Interviewer: The target is a TIGR02450 family Trp-rich protein from Gammaproteobacteria: MNSINPKKLLHSKWTAVQPMDKQKHFEVTRVVFDSKGQIRECMITAAYSGATLLIDWRELQSQERWLQGWR

The starting antibody Fv, numbered sequentially along each chain, is: VH: QVQLQQSGPRLVRPSQTLSLTCAISGDSVSNEFAEWSWIRQSPSRGLEWLGRTNPYGSGLDDYAVSVKSRITVNPDTSRNQFTLQLNSVTPEDTALYYCARGYIGEETGLNPFDYWGQGTLVTVSS VL: QSALTQPASVSGSPGQSITISCTGTSSVQINGSFVSWYQQHPDKAPKVLLYEDSKRASGVSSRFSGSKSGNTASLTISGLQAEDQADYHCSSYFARKGWVFGGGTKLTVL

Predicted complex (target, then binder):
Amino acid sequence: MNSINPKKLLHSKWTAVQPMDKQKHFEVTRVVFDSKGQIRECMITAAYSGATLLIDWRELQSQERWLQGWR
Amino acid sequence: QVQLQQSGPRLVRPSQTLSLTCAISGDSVSNEFAEWSWIRQSPSRGLEWLGRTNPYGSGLDDYAVSVKSRITVNPDTSRNQFTLQLNSVTPEDTALYYCARGYIGEETGLNPFDYWGQGTLVTVSS
Amino acid sequence: QSALTQPASVSGSPGQSITISCTGTSSVQINGSFVSWYQQHPDKAPKVLLYEDSKRASGVSSRFSGSKSGNTASLTISGLQAEDQADYHCSSYFARKGWVFGGGTKLTVL
């Protein structure tokens, strides 16, 4: 699994193992925490199209789906 | 109280390298909850982010596309400072240069530029 | 030229409220990111007013408030005072581009 500190997730760069709409490079551009310090909202943005998607941040932990960095 | 103190030359010749230093007090350049940026300001372009180092422990140094081929931002933990190097300057690089800290708080989120240096006016001219 | 559009100037009288807008483009969408706002007096470095769309920085008066709807963020200053006369800049983060600032707005208090 990818090691993720949720407090450092904002602006992290990711590569989708299976490209989505021919986009493989993404960046986390929005993270909202609740009052207990847990992530309530996480959005990734495709680096070149600018398409923004709401995701569950725990999906980024899967090395079968995501690689850290723009590879 | 975090303070950022800038130093460096105020006149640089075209084709030379512009080098600036930002000394940090009240924080560490290696603070894993911070990032350290250079930003410049000119009448024609306004404020322009150039690049950052130490981005929140999650990633690599990052630079604006417009300067990416010419810029390096480097931390120096032994002196608790970070530097800007901008190669091959032209008169278009004449600007007021700022360093700034970004900080991500556990409960508050990201404050991108919560402390700024005093500014250094750099002129690129023959 | 900035990917974030602000009006070049805004004016108001003491005691009034004014609003400064900051709008992205079709390819530079602010609704998936955060907006911050900076005040800059002449010959001074910018100072953060708001971050994460509407959160006030430490020591910033409650007269400053922020909102964001769709692709437009707004800074509202209520109870205008002479000291509010300054330049105001918005900023946001965009994938691949990094941090981007708006062109700035000069506020004149008449």
């Amino acid at each position: 699994m990818n090691s993720i500190n949720p407090k450092k997730l904002l602006h992290s760069k990711w590569t989708a193992v299976q490209p989505m709409d021919k986009q493989k490079h993404f960046e986390v551009t929005r993270v909202v925490f609740d009052s207990k310090g847990q992530i309530r909202e996480c959005m990734i943005t495709a680096a070149y199209s600018g398409a923004t998607l709401l995701i569950d941040w725990r999906e980024l932990q899967s090395q079968e789906r995501w690689l850290q960095g723009w590879r | 109280q975090v303070q950022l103190q800038q130093s460096g030359p105020r006149l640089v010749r075209p084709s030379q390298t512009l080098s600036l230093t930002c000394a940090i007090s009240g924080d560490s350049v290696s603070n894993e909850f911070a990032e350290w940026s250079w930003i410049r300001q000119s009448p024609s372009r306004g404020l322009e982010w150039l690049g950052r180092t130490n981005p929140y422990g999650s990633g690599l140094d990052d630079y604006a596309v417009s300067v990416k081929s010419r810029i390096t931002v480097n931390p120096d933990t032994s002196r608790n400072q970070f530097t800007l190097q901008l190669n091959s300057v032209t008169p278009e690089d004449t600007a007021l240069y700022y360093c700034a800290r970004g900080y991500i708080g556990e409960e508050t989120g990201l404050n991108p530029f919560d402390y700024w240096g005093q500014g250094t006016l750099v002129t690129v001219s023959s | 030229q900035s990917a974030l559009t602000q009006p070049a100037s805004v004016s108001g009288s003491p005691g009034q409220s004014i609003t400064i807008s900051c709008t992205g483009t079709s390819s530079v969408q602010i609704n998936g990111s955060f907006v911050s706002w900076y005040q800059q007096h002449p010959d001074k470095a910018p100072k953060v007013l708001l971050y994460e769309d509407s959160k006030r920085a430490s020591g910033v008066s409650s007269r400053f408030s922020g909102s964001k709807s769709g692709n437009t963020a707004s800074l509202t200053i209520s109870g205008l005072q002479a000291e509010d006369q300054a330049d105001y800049h918005c900023s946001s983060y965009f994938a691949r581009k990094g941090w981007v600032f708006g062109g700035g707005t000069k506020l004149t208090v008449l």

Designer: All structures and binding effects here are a prediction model's presumably reasonable guesses, not measurements.

Interviewer: What happens with heavy-chain L110→H plus light-chain F34→Q?

Designer: Computed binding goes down. Originally the leucine rests on target L10, and the phenylalanine on target R30, V31 and V32. The variant has no reliable pose. Polar replacements plausibly weaken that packing, but neither change can be blamed alone.

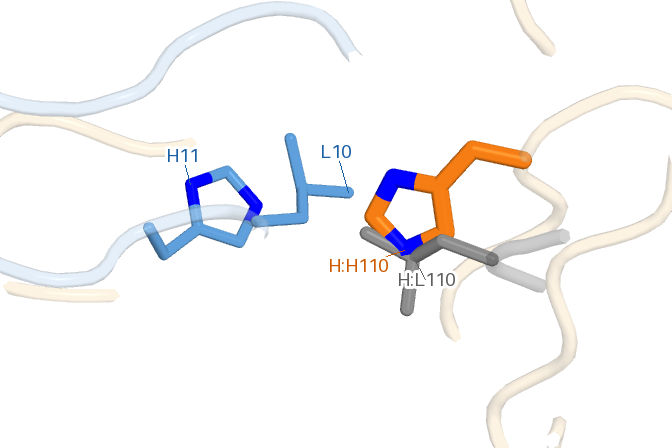
Heavy-chain L110→H near target L10 and H11, with the old side chain gray, the new one orange and target residues blue. Throughout, dashed lines are the polar contacts of just the one model drawn; a bond that most other predictions lack is treated as absent in the text.

Interviewer: And light-chain R96→F?

Designer: It is expected to hurt. The arginine lies against target A47, Y48 and W70 and hydrogen-bonds to A47's backbone, while its own backbone bonds to target E27. Phenylalanine's placement is uncertain, but its ring cannot donate that side-chain hydrogen bond, which may explain the loss.

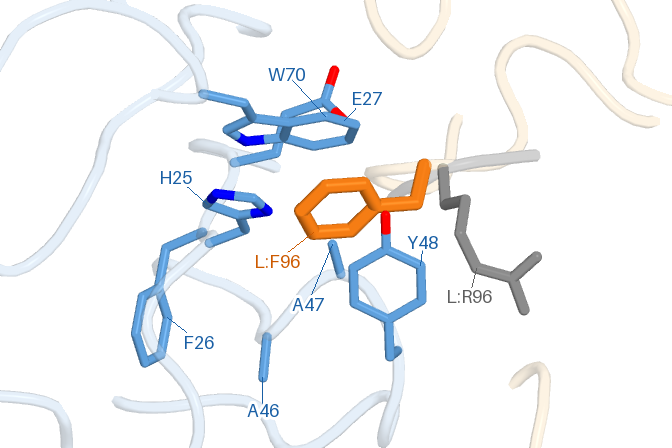
Light-chain R96→F, overlaid on the earlier pose, near target E27, A47, Y48 and W70.

Interviewer: How about heavy-chain S58→T with heavy-chain E106→D?

Designer: The pair lowers computed binding. The serine only grazes target K8, whereas the glutamate forms a salt bridge with target K7. The shorter aspartate might not reach, though the new pose is unclear and threonine could also contribute.

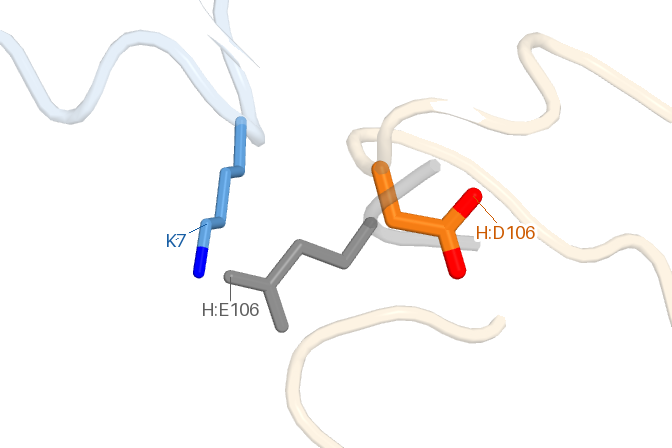
Heavy-chain E106→D beside target K7.

Interviewer: What does light-chain Y93→T do?

Designer: Computed binding falls. The tyrosine packs against target H11 and E27 and hydrogen-bonds to E27. No dependable pose emerges for threonine, which keeps a hydroxyl but probably lacks the reach and surface of the ring.

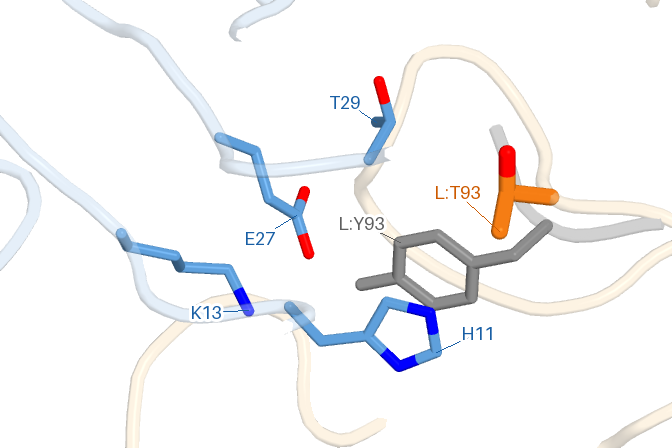
Light-chain Y93→T, overlaid on the earlier pose, near target H11, K13, E27 and T29.

Interviewer: And light-chain G32→L?

Designer: That change is expected to hurt. The glycine's backbone hydrogen-bonds to target T29. A side chain may crowd this arrangement or reshape the loop, but the variant's pose is too uncertain to tell.

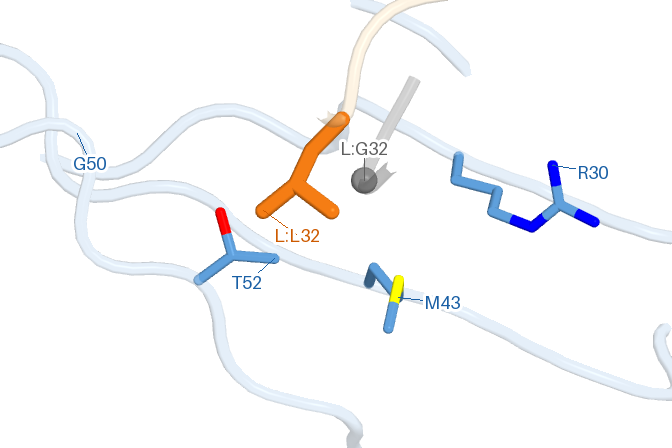
Light-chain G32→L near target R30, M43, G50 and T52.

Interviewer: What about heavy-chain S58→R?

Designer: Computed binding drops. The serine's light touch on target K8 explains little, and the variant has no trustworthy pose. One possibility is that a long, positive side chain is unwelcome near that lysine.

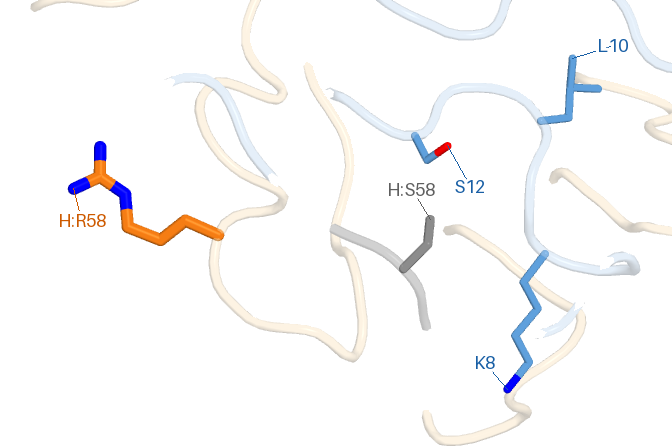
Heavy-chain S58→R, overlaid on the earlier pose, near target K8, L10 and S12.

Interviewer: How does light-chain F34→I fare?

Designer: It lowers computed binding. The phenylalanine covers the target strand from R30 to V32, while isoleucine cannot be placed with confidence. Since both are hydrophobic, the flat ring's shape seems to matter here.

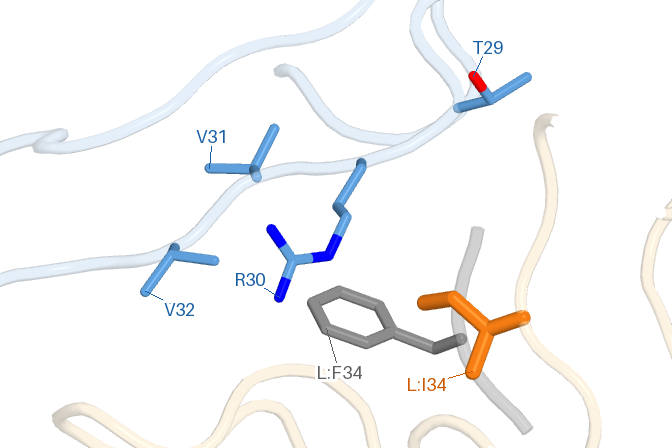
Light-chain F34→I beside target T29, R30, V31 and V32.

Interviewer: And heavy-chain R52→N?

Designer: Computed binding is about unchanged. The arginine hydrogen-bonds to target H11 but sits near the like charge of target K13. Asparagine makes no lasting contact, while heavy-chain Y56 gains packing against target K8. Losses and gains may cancel. The starting design remains the running best.

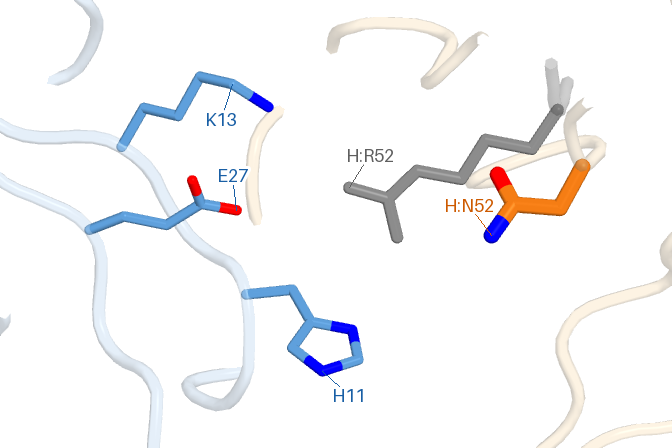
Heavy-chain R52→N near target H11, K13 and E27.

Interviewer: What comes of light-chain A95→V?

Designer: Computed binding goes up, and this becomes the running best. In this CDR-L3 position, alanine touches only target T45, whereas valine also reaches target E27, A47 and W70. Its extra methyl groups probably fill spare room. Elsewhere, heavy-chain Y56 and L60 settle against target K8 and W70 respectively, and the salt bridge to target K13 passes from heavy-chain D62 to D61. Heavy-chain R52 loses its hydrogen bond to target H11.

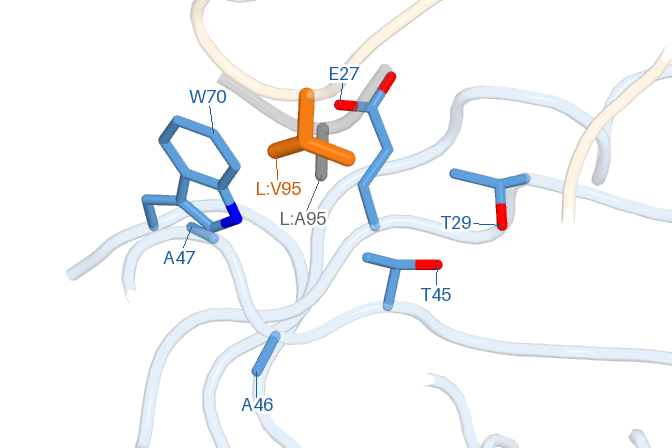
Light-chain A95→V among target E27, T45, A47 and W70.

Interviewer: With that valine kept, what does light-chain G32→D do?

Designer: Computed binding goes down sharply, leaving no credible pose. As with leucine, adding a side chain may disturb the arrangement in which the glycine's backbone bonds to target T29.

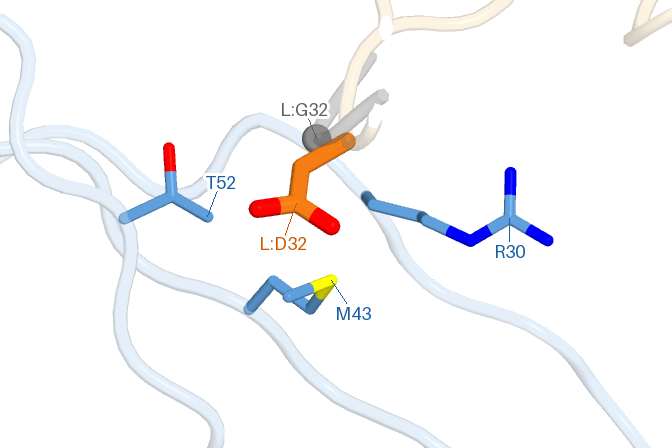
Light-chain G32→D, overlaid on the earlier pose, near target R30, M43 and T52.

Interviewer: And heavy-chain P55→V together with light-chain G32→D?

Designer: Computed binding goes up sharply, and both changes join the running best. The antibody shifts, and the aspartate lies against target T52, in place of the glycine's bond to target T29. The proline has no consistent contact, and its replacement only brushes target K8.

In the new pose, heavy-chain E35 hydrogen-bonds to target H11, and heavy-chain F33 meets the target's own F33. Heavy-chain E32 trades its salt bridge with target K8 for packing against target K7, while heavy-chain L60 and D61 let go of target W70 and K13. Removing proline may free CDR-H2 to allow a pose that accommodates the aspartate. No variant has that valine alone, so the gain belongs to the pair.

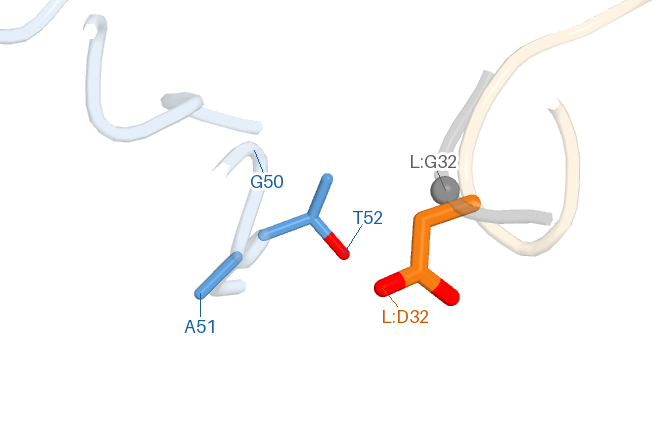
Light-chain G32→D near target G50, A51 and T52, with the old binder overlaid on the new pose.

Interviewer: What about heavy-chain E107→D and G109→S?

Designer: Together they are expected to hurt badly. The glutamate pairs backbone to backbone with target F33, lies against target D34 and R40, and forms a salt bridge with R40. The glycine skims target R30 to V32. Aspartate may fall short, or serine may crowd the strand; the variant's uncertain pose cannot separate these.

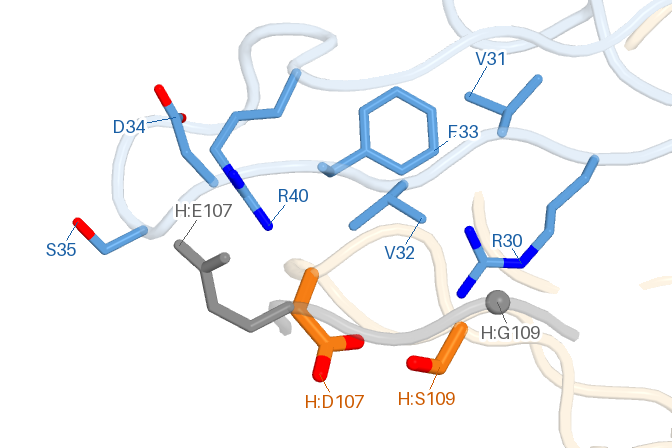
Heavy-chain E107→D and G109→S, overlaid on the earlier pose, near target R30 to S35 and R40.

Interviewer: And heavy-chain F33→I with light-chain V95→I?

Designer: Computed binding falls steeply. The phenylalanine contacts target K7 and F33, and the valine nestles among target E27, T45, A47 and W70. With no reliable new pose, losing the ring and overfilling the valine's niche are both plausible causes.

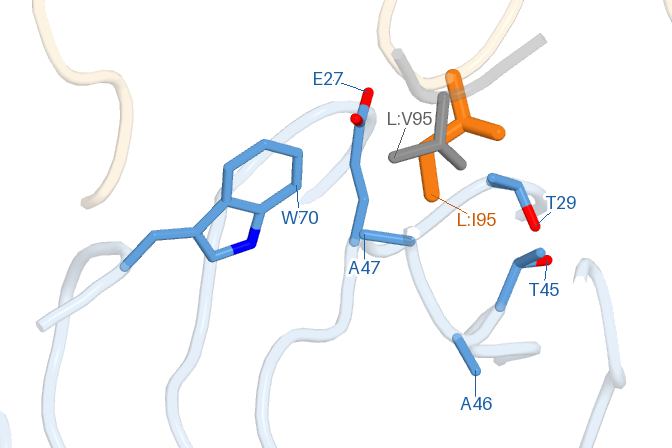
Light-chain V95→I among target E27, T45, A47 and W70.

Interviewer: How do heavy-chain R52→T and light-chain F34→D fare?

Designer: They bring a large drop in computed binding. The arginine leans on target H11 and the phenylalanine on target R30, and neither replacement holds a contact, even though aspartate could in principle pair with R30. The antibody shifts, gaining contacts with target K8 and W70 but losing those of heavy-chain E32, F33 and E35 with target K7, F33 and H11. Either original side chain, or both, may steady the pose.

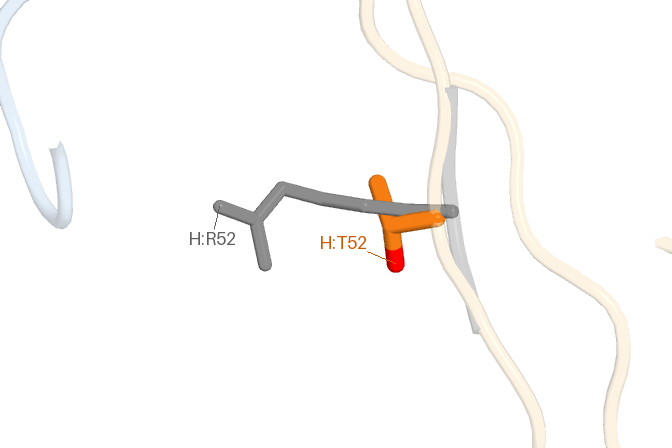
Heavy-chain R52→T, with the old binder overlaid on the new pose and no target residue close enough to draw.

Interviewer: What does heavy-chain E35→V do?

Designer: It is expected to hurt greatly. The glutamate hydrogen-bonds to target H11, which valine's side chain cannot do, and the variant finds no convincing pose. As a single change, it suggests that this polar contact matters.

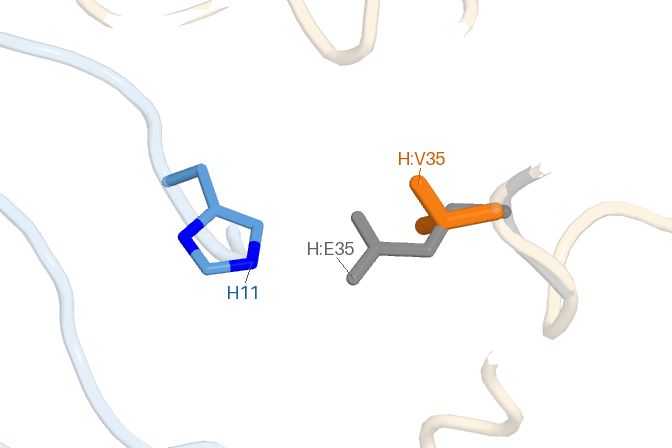
Heavy-chain E35→V, overlaid on the earlier pose, beside target H11.

Interviewer: And heavy-chain L60→D?

Designer: This is expected to help, and it becomes the running best. Neither residue keeps a contact with the target in this pose, and heavy-chain I104 loses its packing against target L10. The contacts do not explain the gain.

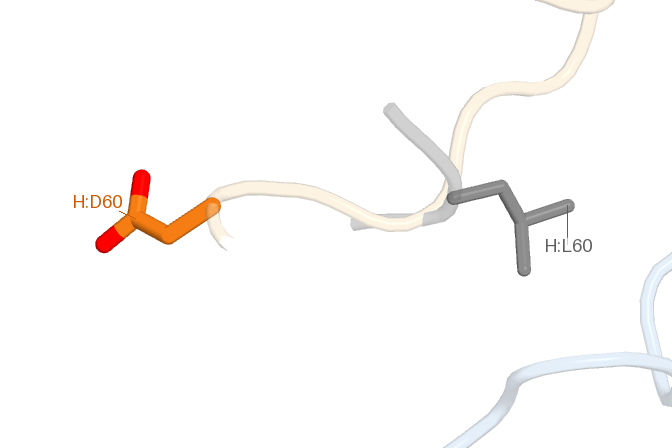
Heavy-chain L60→D, with the old binder overlaid on the new pose and no target residue near enough to show.

Interviewer: What about heavy-chain D61→L with heavy-chain G105→A?

Designer: Computed binding goes down. In the running best, the aspartate again forms a salt bridge with target K13, despite the nearby negative target E27. Leucine instead packs against target K13 and W70, and heavy-chain R52 ends up near K13's like charge. Alanine loses the glycine's faint contact with target F33. Packing may be a poor substitute for the charge pair, but either change could be responsible.

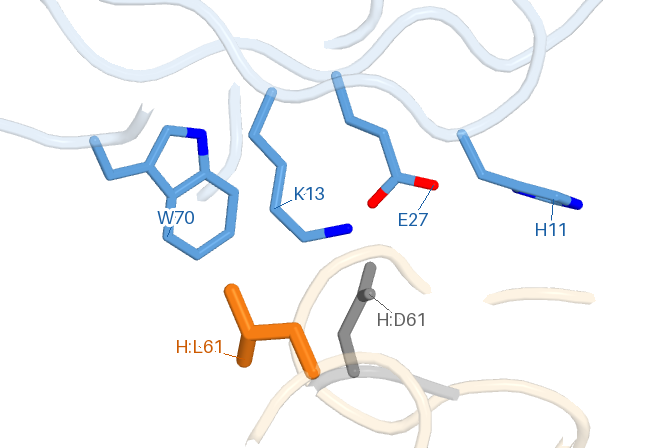
Heavy-chain D61→L near target H11, K13, E27 and W70.

Interviewer: Which design is best overall?

Designer: The one carrying light-chain G32→D and A95→V with heavy-chain P55→V and L60→D. Its computed binding is far above the start's, and its interface is confidently predicted: VH: QVQLQQSGPRLVRPSQTLSLTCAISGDSVSNEFAEWSWIRQSPSRGLEWLGRTNVYGSGDDDYAVSVKSRITVNPDTSRNQFTLQLNSVTPEDTALYYCARGYIGEETGLNPFDYWGQGTLVTVSS VL: QSALTQPASVSGSPGQSITISCTGTSSVQINDSFVSWYQQHPDKAPKVLLYEDSKRASGVSSRFSGSKSGNTASLTISGLQAEDQADYHCSSYFVRKGWVFGGGTKLTVL

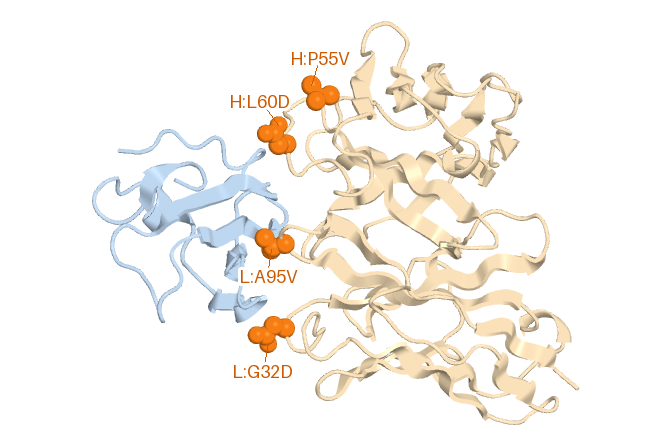
The final complex, with the target pale blue, the binder pale orange and side chains that differ from the start as orange spheres.

Interviewer: So what does this target want from a binder?

Designer: The predictions favor close CDR-L3 packing over target E27, T45, A47 and W70. That means a long, hydrogen-bonding aromatic at light-chain 93, a compact branched valine at 95, and an arginine at 96 to reach target A47's backbone. They also favor a ring at light-chain 34 against target R30, and glutamate at heavy-chain 35 for target H11.

With less certainty, since the evidence comes from paired changes, they favor heavy-chain F33 against target F33, and the acidic heavy-chain E107 and D61 opposite target R40 and K13. Aspartate is preferred to leucine at heavy-chain 60, for unclear reasons.

They disfavor trading interface rings for smaller side chains, or replacing the hydrogen-bonding heavy-chain E35 and light-chain R96 with hydrophobic residues. At light-chain 32, aspartate is favored only alongside heavy-chain V55, in the shifted pose; without that partner, glycine is preferred.